The target is Barrier-to-autointegration factor-like protein, from Pancrustacea.

Target sequence: MSSTSQKHRNFVAEPMGEKPVTELAGVGEVLGSRLESQGFDKASVVLGQFLVLKKNKELFQDWMKDVCGANTKQSSDCYQCLSDWCDEFL

Starting nanobody, numbered sequentially along the chain: QLQLVESGGGLVQAGGSLRLSCTASGSTDIMGWFRQGPGKEREFVATIFLEIDFTYYADSVKGRFTISRDNAKNTLYLQMNSLKSEDTAVYYCAALALSDPIGFVWGKGTRVTVSS

Structure prediction before any mutation:
């Protein structure tokens, strides 16, 4: 794995609690606003989709593209952030 | 001890319809349907986020299948229309609870056979 962002490292350092979706790596204000408009305001709800898709990367990336218009880099960063968080806390 | 009980499977002719049900024994945040056809791996069909009423479908079933719920009965449905032989599978209900230790649960499945 190449270097990770500070945002990634911050997110995986602790339980996610009630953190907003914008604390996920790959999810900035634009994608965050789009996710919130669909009801995905917390990182935990996005984690829910990641888990219900059984951590399938392609399905998760397709979902992110469909729900908030994420590009491949953004959805890959978010996927890896959630995957690493799960490795630490699940 | 969340448990899921599916029902509604059976034999149906191509072009026909079936409605699957899945009753949950406790609170869930996300529910969905998966299926496993003969000789295939289990694949995603549809999900629903219960609190926000958001639904998402696999491309292969869009426009033919509808996921829905009845909150009063704690029951998830999958309405399957315009069935094709490739829809033949064991259909599994799945549920995810997000508020405790995260828990993912499968049902035992209900068999759907689509004959030509």
């Amino acid at each position: 794995m190449s270097s990770t962002s500070q945002k990634h490292r911050n997110f995986v350092a602790e339980p996610m609690g009630e953190k907003p979706v914008t604390e996920l790596a790959g999810v900035g204000e634009v994608l965050g606003s789009r996710l919130e408009s669909q009801g995905f305001d917390k990182a935990s709800v996005v984690l829910g989709q990641f888990l219900v898709l059984k951590k399938n990367k392609e399905l998760f990336q397709d979902w992110m593209k469909d729900v908030c218009g994420a590009n491949t880099k953004q959805s890959s960063d978010c996927y890896q952030c959630l995957s690493d968080w799960c490795d630490e806390f699940l | 001890q969340l448990q899921l009980v599916e029902s509604g499977g059976g034999l149906v002719q191509a072009g026909g319809s079936l409605r699957l049900s899945c009753t949950a024994s406790g609170s869930t945040d996300i529910m969905g349907w998966f299926r496993q056809g003969p000789g295939k791996e289990r694949e995603f069909v549809a999900t629903i986020f219960l609190e926000i009423d958001f639904t998402y479908y696999a491309d292969s079933v869009k426009g033919r299948f509808t996921i829905s719920r009845d909150n009063a009965k704690n029951t998830l449905y999958l309405q399957m229309n315009s069935l094709k032989s490739e829809d033949t599978a064991v259909y599994y209900c799945a549920a995810l609870a997000l508020s405790d230790p995260i828990g993912f649960v499968w049902g035992k499945g209900t068999r759907v056979t689509v004959s030509s």

All structures and outcomes here are computed rather than measured, with each mutation judged by how its interface fares in a predicted complex.

What does the binder mutation Phe54Tyr do?

Result: The predicted effect is strongly positive. The ring still lies against target Gln38, Phe40 and Val67, and it adds a hydrogen bond to target Trp63. Tyrosine differs only by a hydroxyl, so the likely benefit is a polar link at no cost in packing. Tyr54 is carried forward into the parent sequence, the best design so far, on which each step builds.

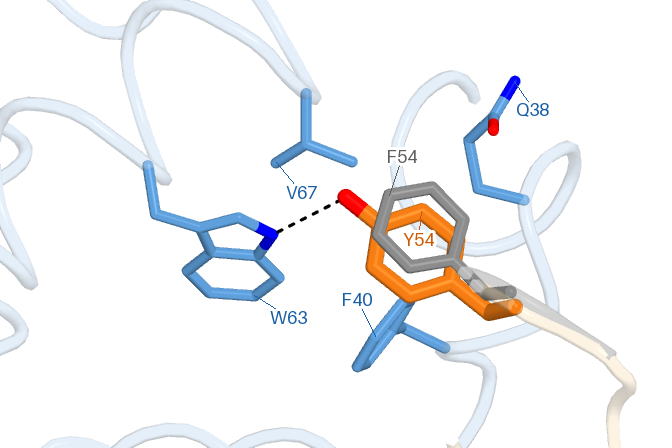
Phe54Tyr, with the old side chain in gray, the new one in orange, and target Gln38, Phe40, Trp63 and Val67 in blue. Throughout, dashed lines are the polar contacts of just the one model drawn; the description keeps to bonds found in a majority of the models.

How does Leu96Tyr compare?

Result: It scores far below the parent sequence. Leucine touches target Gly48, Leu51 and Val52, while tyrosine keeps only Leu51. Binder Tyr54 gains packing against target Trp63, but binder Leu98 leaves target Gly48. The large ring probably fits this stretch of helix poorly.

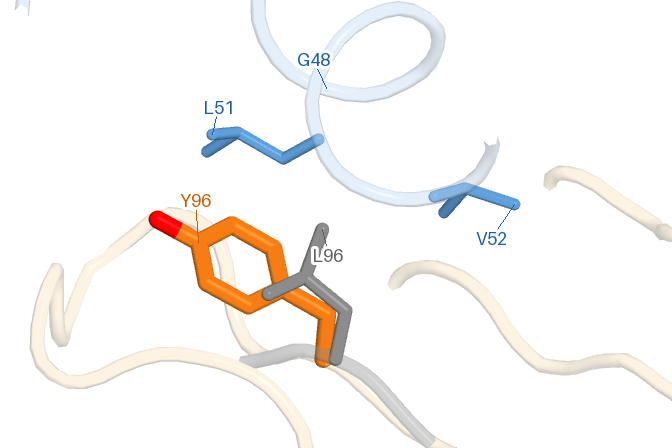
Leu96Tyr beside target Gly48, Leu51 and Val52.

What happens with Tyr56His?

Result: This variant is expected to be a much weaker binder. Tyrosine rests against target Trp63 and Asp66, hydrogen-bonding to Asp66 and the Trp63 backbone. Histidine retains only the Trp63 packing, perhaps because it is too short to make those bonds.

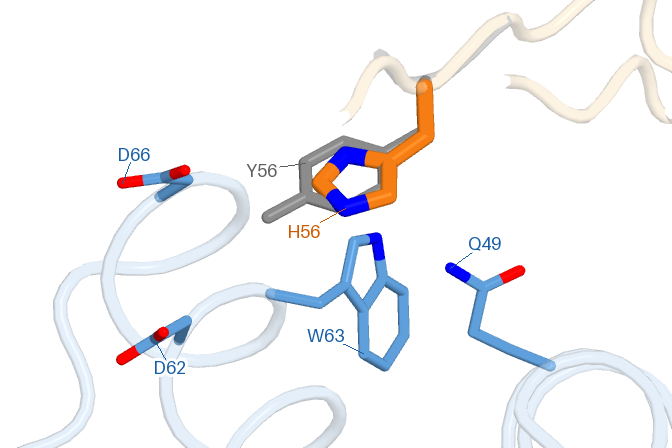
Tyr56His with target Gln49, Asp62, Trp63 and Asp66.

What about a larger ring, with Tyr54Trp?

Result: The mutation is predicted to destabilize the complex substantially. Tryptophan contacts target Phe40, Trp63 and Val67, but trades the hydrogen bond to Trp63 for one to target Gln38. Binder Phe49 also loses touch with target Gly48, suggesting that the extra bulk disturbs the nearby fit.

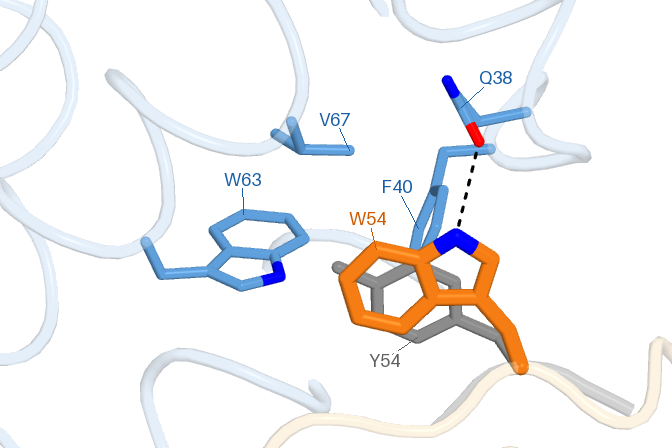
Tyr54Trp among target Gln38, Phe40, Trp63 and Val67.

How does the complex respond to Ile30Thr?

Result: The predicted effect is strongly negative. Isoleucine sits against target Gly48 and Val52, whereas threonine only grazes Val52. A hydroxyl may be poorly suited to this nonpolar spot.

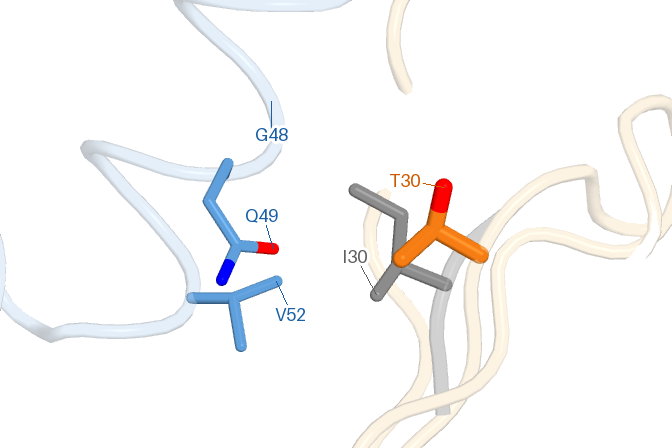
Ile30Thr near target Gly48, Gln49 and Val52.

What if Tyr54Leu swaps the ring for a branched chain?

Result: The design scores far below the parent sequence. Leucine cannot reproduce tyrosine's hydrogen bond to target Trp63, which may contribute. The prediction settles on no reliable binding arrangement, however, so the new contacts are unknown.

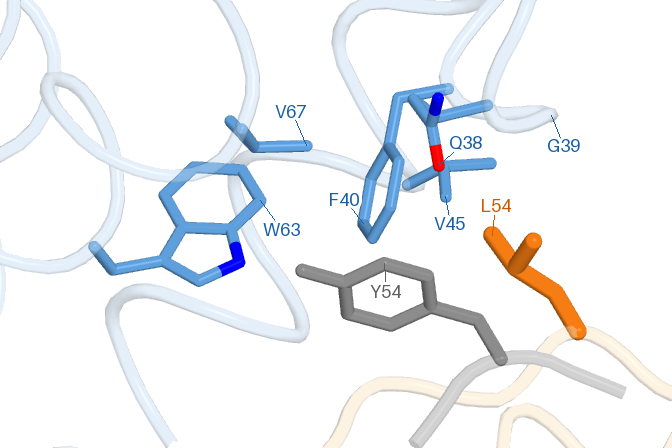
Tyr54Leu with target Gln38, Gly39, Phe40, Val45, Trp63 and Val67.

What comes of exchanging isomers, with Leu96Ile?

Result: A weaker binder is expected. Isoleucine keeps target Leu51 and Val52, but both it and binder Leu98 lack the earlier contact with target Gly48. Tyrosine at 96 brings those losses too, suggesting that leucine's shape suits the space beside this glycine.

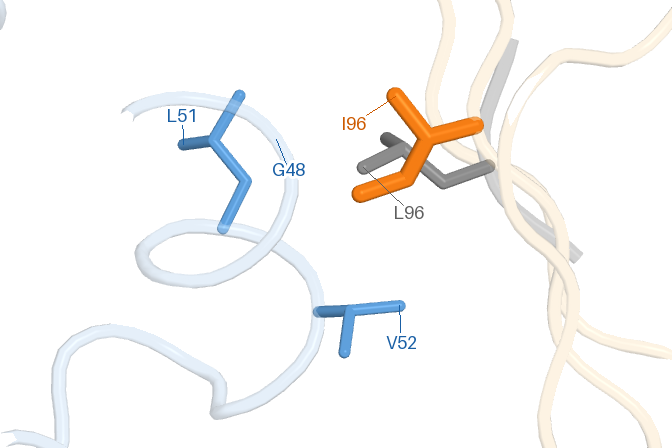
Leu96Ile beside target Gly48, Leu51 and Val52.

How does Ile30Val fare?

Result: It scores above the parent sequence and is kept. Valine gives up target Gly48 and only brushes target Val52. Elsewhere, binder Phe34 meets target Val52, binder Ile102 meets target Trp85, and binder Arg42 makes a backbone hydrogen bond to target Lys54, which binder Phe104 leaves. The benefit may come from this resettling. Threonine is similar in size, so its poorer showing points to polarity.

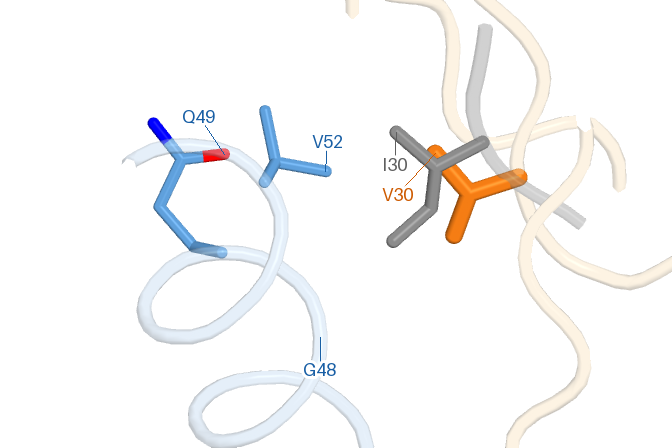
Ile30Val near target Gly48, Gln49 and Val52.

What does a positive charge do, in Tyr54Lys?

Result: This step is predicted to destabilize the complex greatly. It removes the ring that lies on target Phe40 and the hydroxyl that bonds to target Trp63. The binder cannot be placed with confidence, so lysine's own contacts offer no explanation.

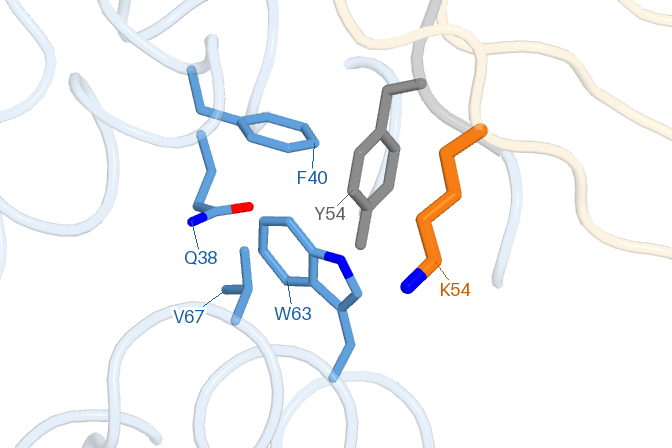
Tyr54Lys with target Gln38, Phe40, Trp63 and Val67.

What is the effect of Thr47Tyr?

Result: The predicted effect is negative. Tyrosine keeps threonine's contact with target Val52 and adds packing and a hydrogen bond to target Gln49. Binder Phe44 loses target Val52, though, so the ring may gain its contacts by crowding a neighbor.

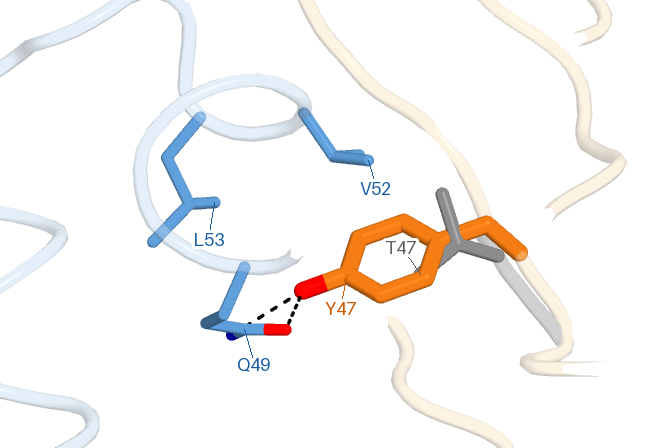
Thr47Tyr beside target Gln49, Val52 and Leu53.

Where does Phe104Leu land?

Result: It scores below the parent sequence. Phenylalanine leans on target Leu51, while leucine meets target Val52 and Lys54. Binder Val30, Phe44 and Tyr54 pick up contacts, but binder Phe34 and Phe44 lose target Val52, and binder Arg42 loses its backbone hydrogen bond. The losses seem to outweigh the gains.

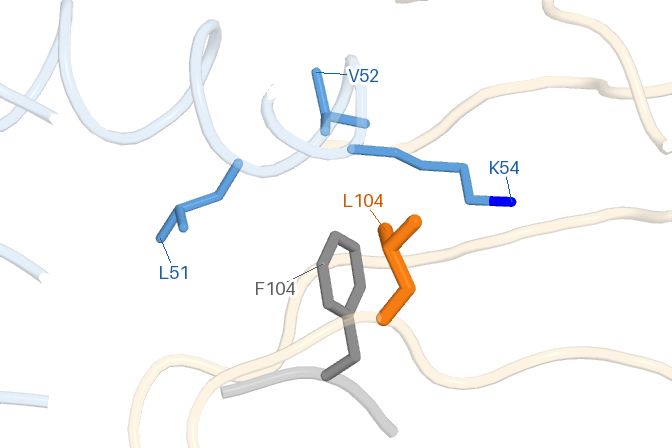
Phe104Leu with target Leu51, Val52 and Lys54.

What about a negative charge, with Leu98Asp?

Result: The design is expected to be a far weaker binder. Leucine covers target Gly48, whereas aspartate finds no lasting partner, plausibly because a carboxylate prefers water. Binder Arg42 and Ile102 lose their respective links to target Lys54 and Trp85. Gains elsewhere, including a salt bridge from binder Lys62 to target Asp66, do not compensate.

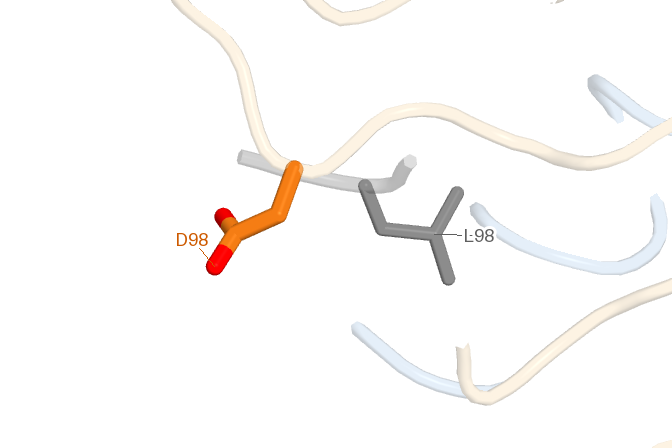
Leu98Asp, with the old binder superimposed on the new pose.

What follows from moving a methyl branch, with Ile52Leu?

Result: The predicted effect is large and negative. Both side chains touch target Gly39 and Phe40, so the local contacts do not explain it. Farther away, binder Val30 and Phe104 gain packing, but binder Phe34 and Phe44 lose target Val52, and binder Arg42 loses its hydrogen bond. The binder may be seated differently.

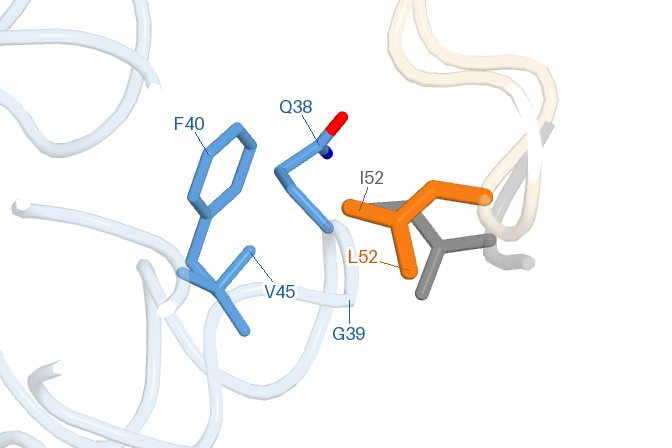
Ile52Leu near target Gln38, Gly39, Phe40 and Val45.

How does Phe49Tyr play out?

Result: It is predicted to stabilize the complex, and it joins the parent sequence. The ring stays against target Phe40, Val45, Gly48 and Gln49, and now hydrogen-bonds to the side chain and backbone of Gln49. Those bonds probably outweigh the loss of binder Leu98's contact with target Gly48.

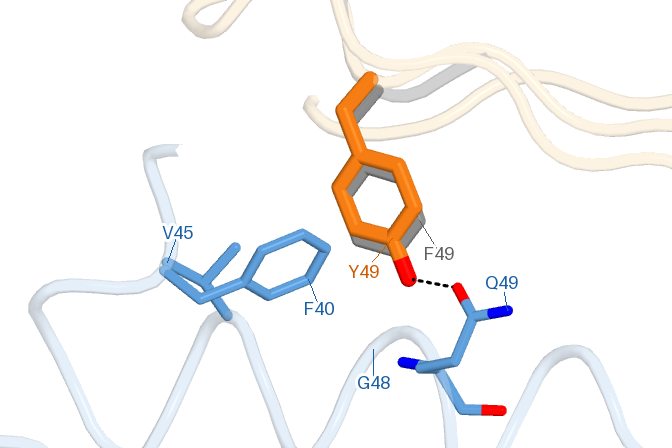
Phe49Tyr among target Phe40, Val45, Gly48 and Gln49.

What does Tyr56Ile change?

Result: The variant scores below the parent sequence. By this step, tyrosine's only contact is with target Trp63, which isoleucine also touches. Binder Tyr49 even gains a hydrogen bond to the backbone of target Val45, so the contacts leave the drop unexplained.

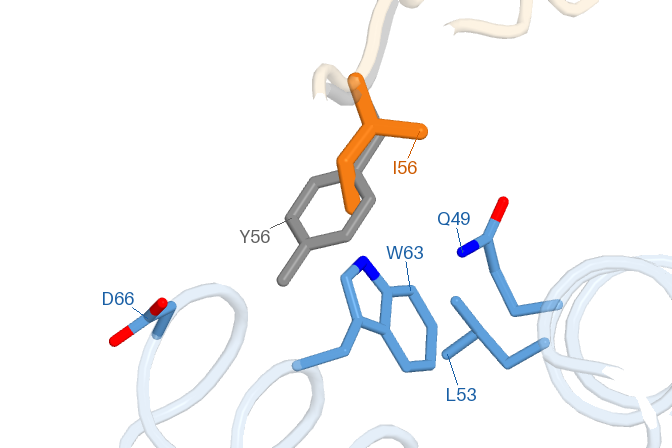
Tyr56Ile with target Gln49, Leu53, Trp63 and Asp66.

How does Thr47Tyr behave with binder Tyr49 in place?

Result: Here it is predicted to destabilize the complex severely. Tyr47 again hydrogen-bonds to target Gln49, and binder Phe44 again loses target Val52. Binder Tyr49 also stops packing against target Gln49, suggesting that the tyrosines compete for the same space.

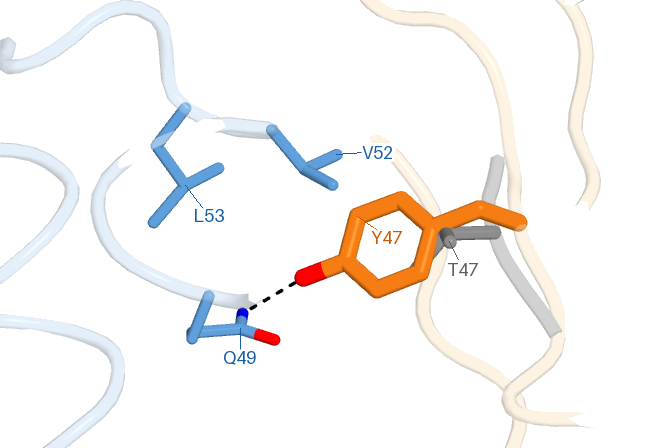
Thr47Tyr near target Gln49, Val52 and Leu53.

The best design overall is Ile30Val/Phe49Tyr/Phe54Tyr. It scores far above the starting nanobody, and its interface is predicted with confidence.

Final sequence: QLQLVESGGGLVQAGGSLRLSCTASGSTDVMGWFRQGPGKEREFVATIYLEIDYTYYADSVKGRFTISRDNAKNTLYLQMNSLKSEDTAVYYCAALALSDPIGFVWGKGTRVTVSS

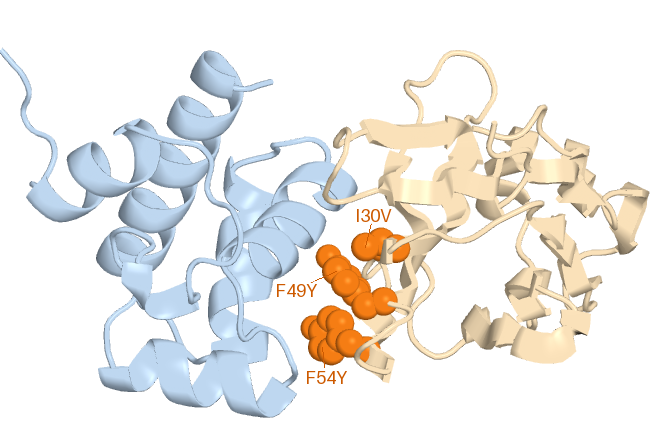
The whole final complex, with the target in pale blue, the binder in pale orange and the Ile30Val/Phe49Tyr/Phe54Tyr side chains as orange spheres.

For this target, the predictions favor a mostly hydrophobic binder face with well-placed hydroxyls. Tyrosine suits binder positions 49 and 54, where the rings meet target Phe40 and hydrogen-bond to target Gln49 and Trp63, respectively. Tyrosine is also preferred at binder position 56, against target Trp63, and isoleucine at 52, against the target's Gly39 and Phe40 loop.

Around the target helix carrying Gly48, Leu51 and Val52, the favored binder has Leu96, Phe104, a compact Thr47 and a small, nonpolar Val30. Binder Phe34, Arg42, Phe44 and Ile102 complete the modelled interface, though no step tests them.

The predictions argue against extra bulk at binder positions 47, 54 and 96, leucine or lysine at 54, a hydroxyl at 30 and a negative charge at 98. Even isomer swaps are costly at 52 and 96, and a new hydrogen bond seems most useful when the surrounding packing stays largely intact.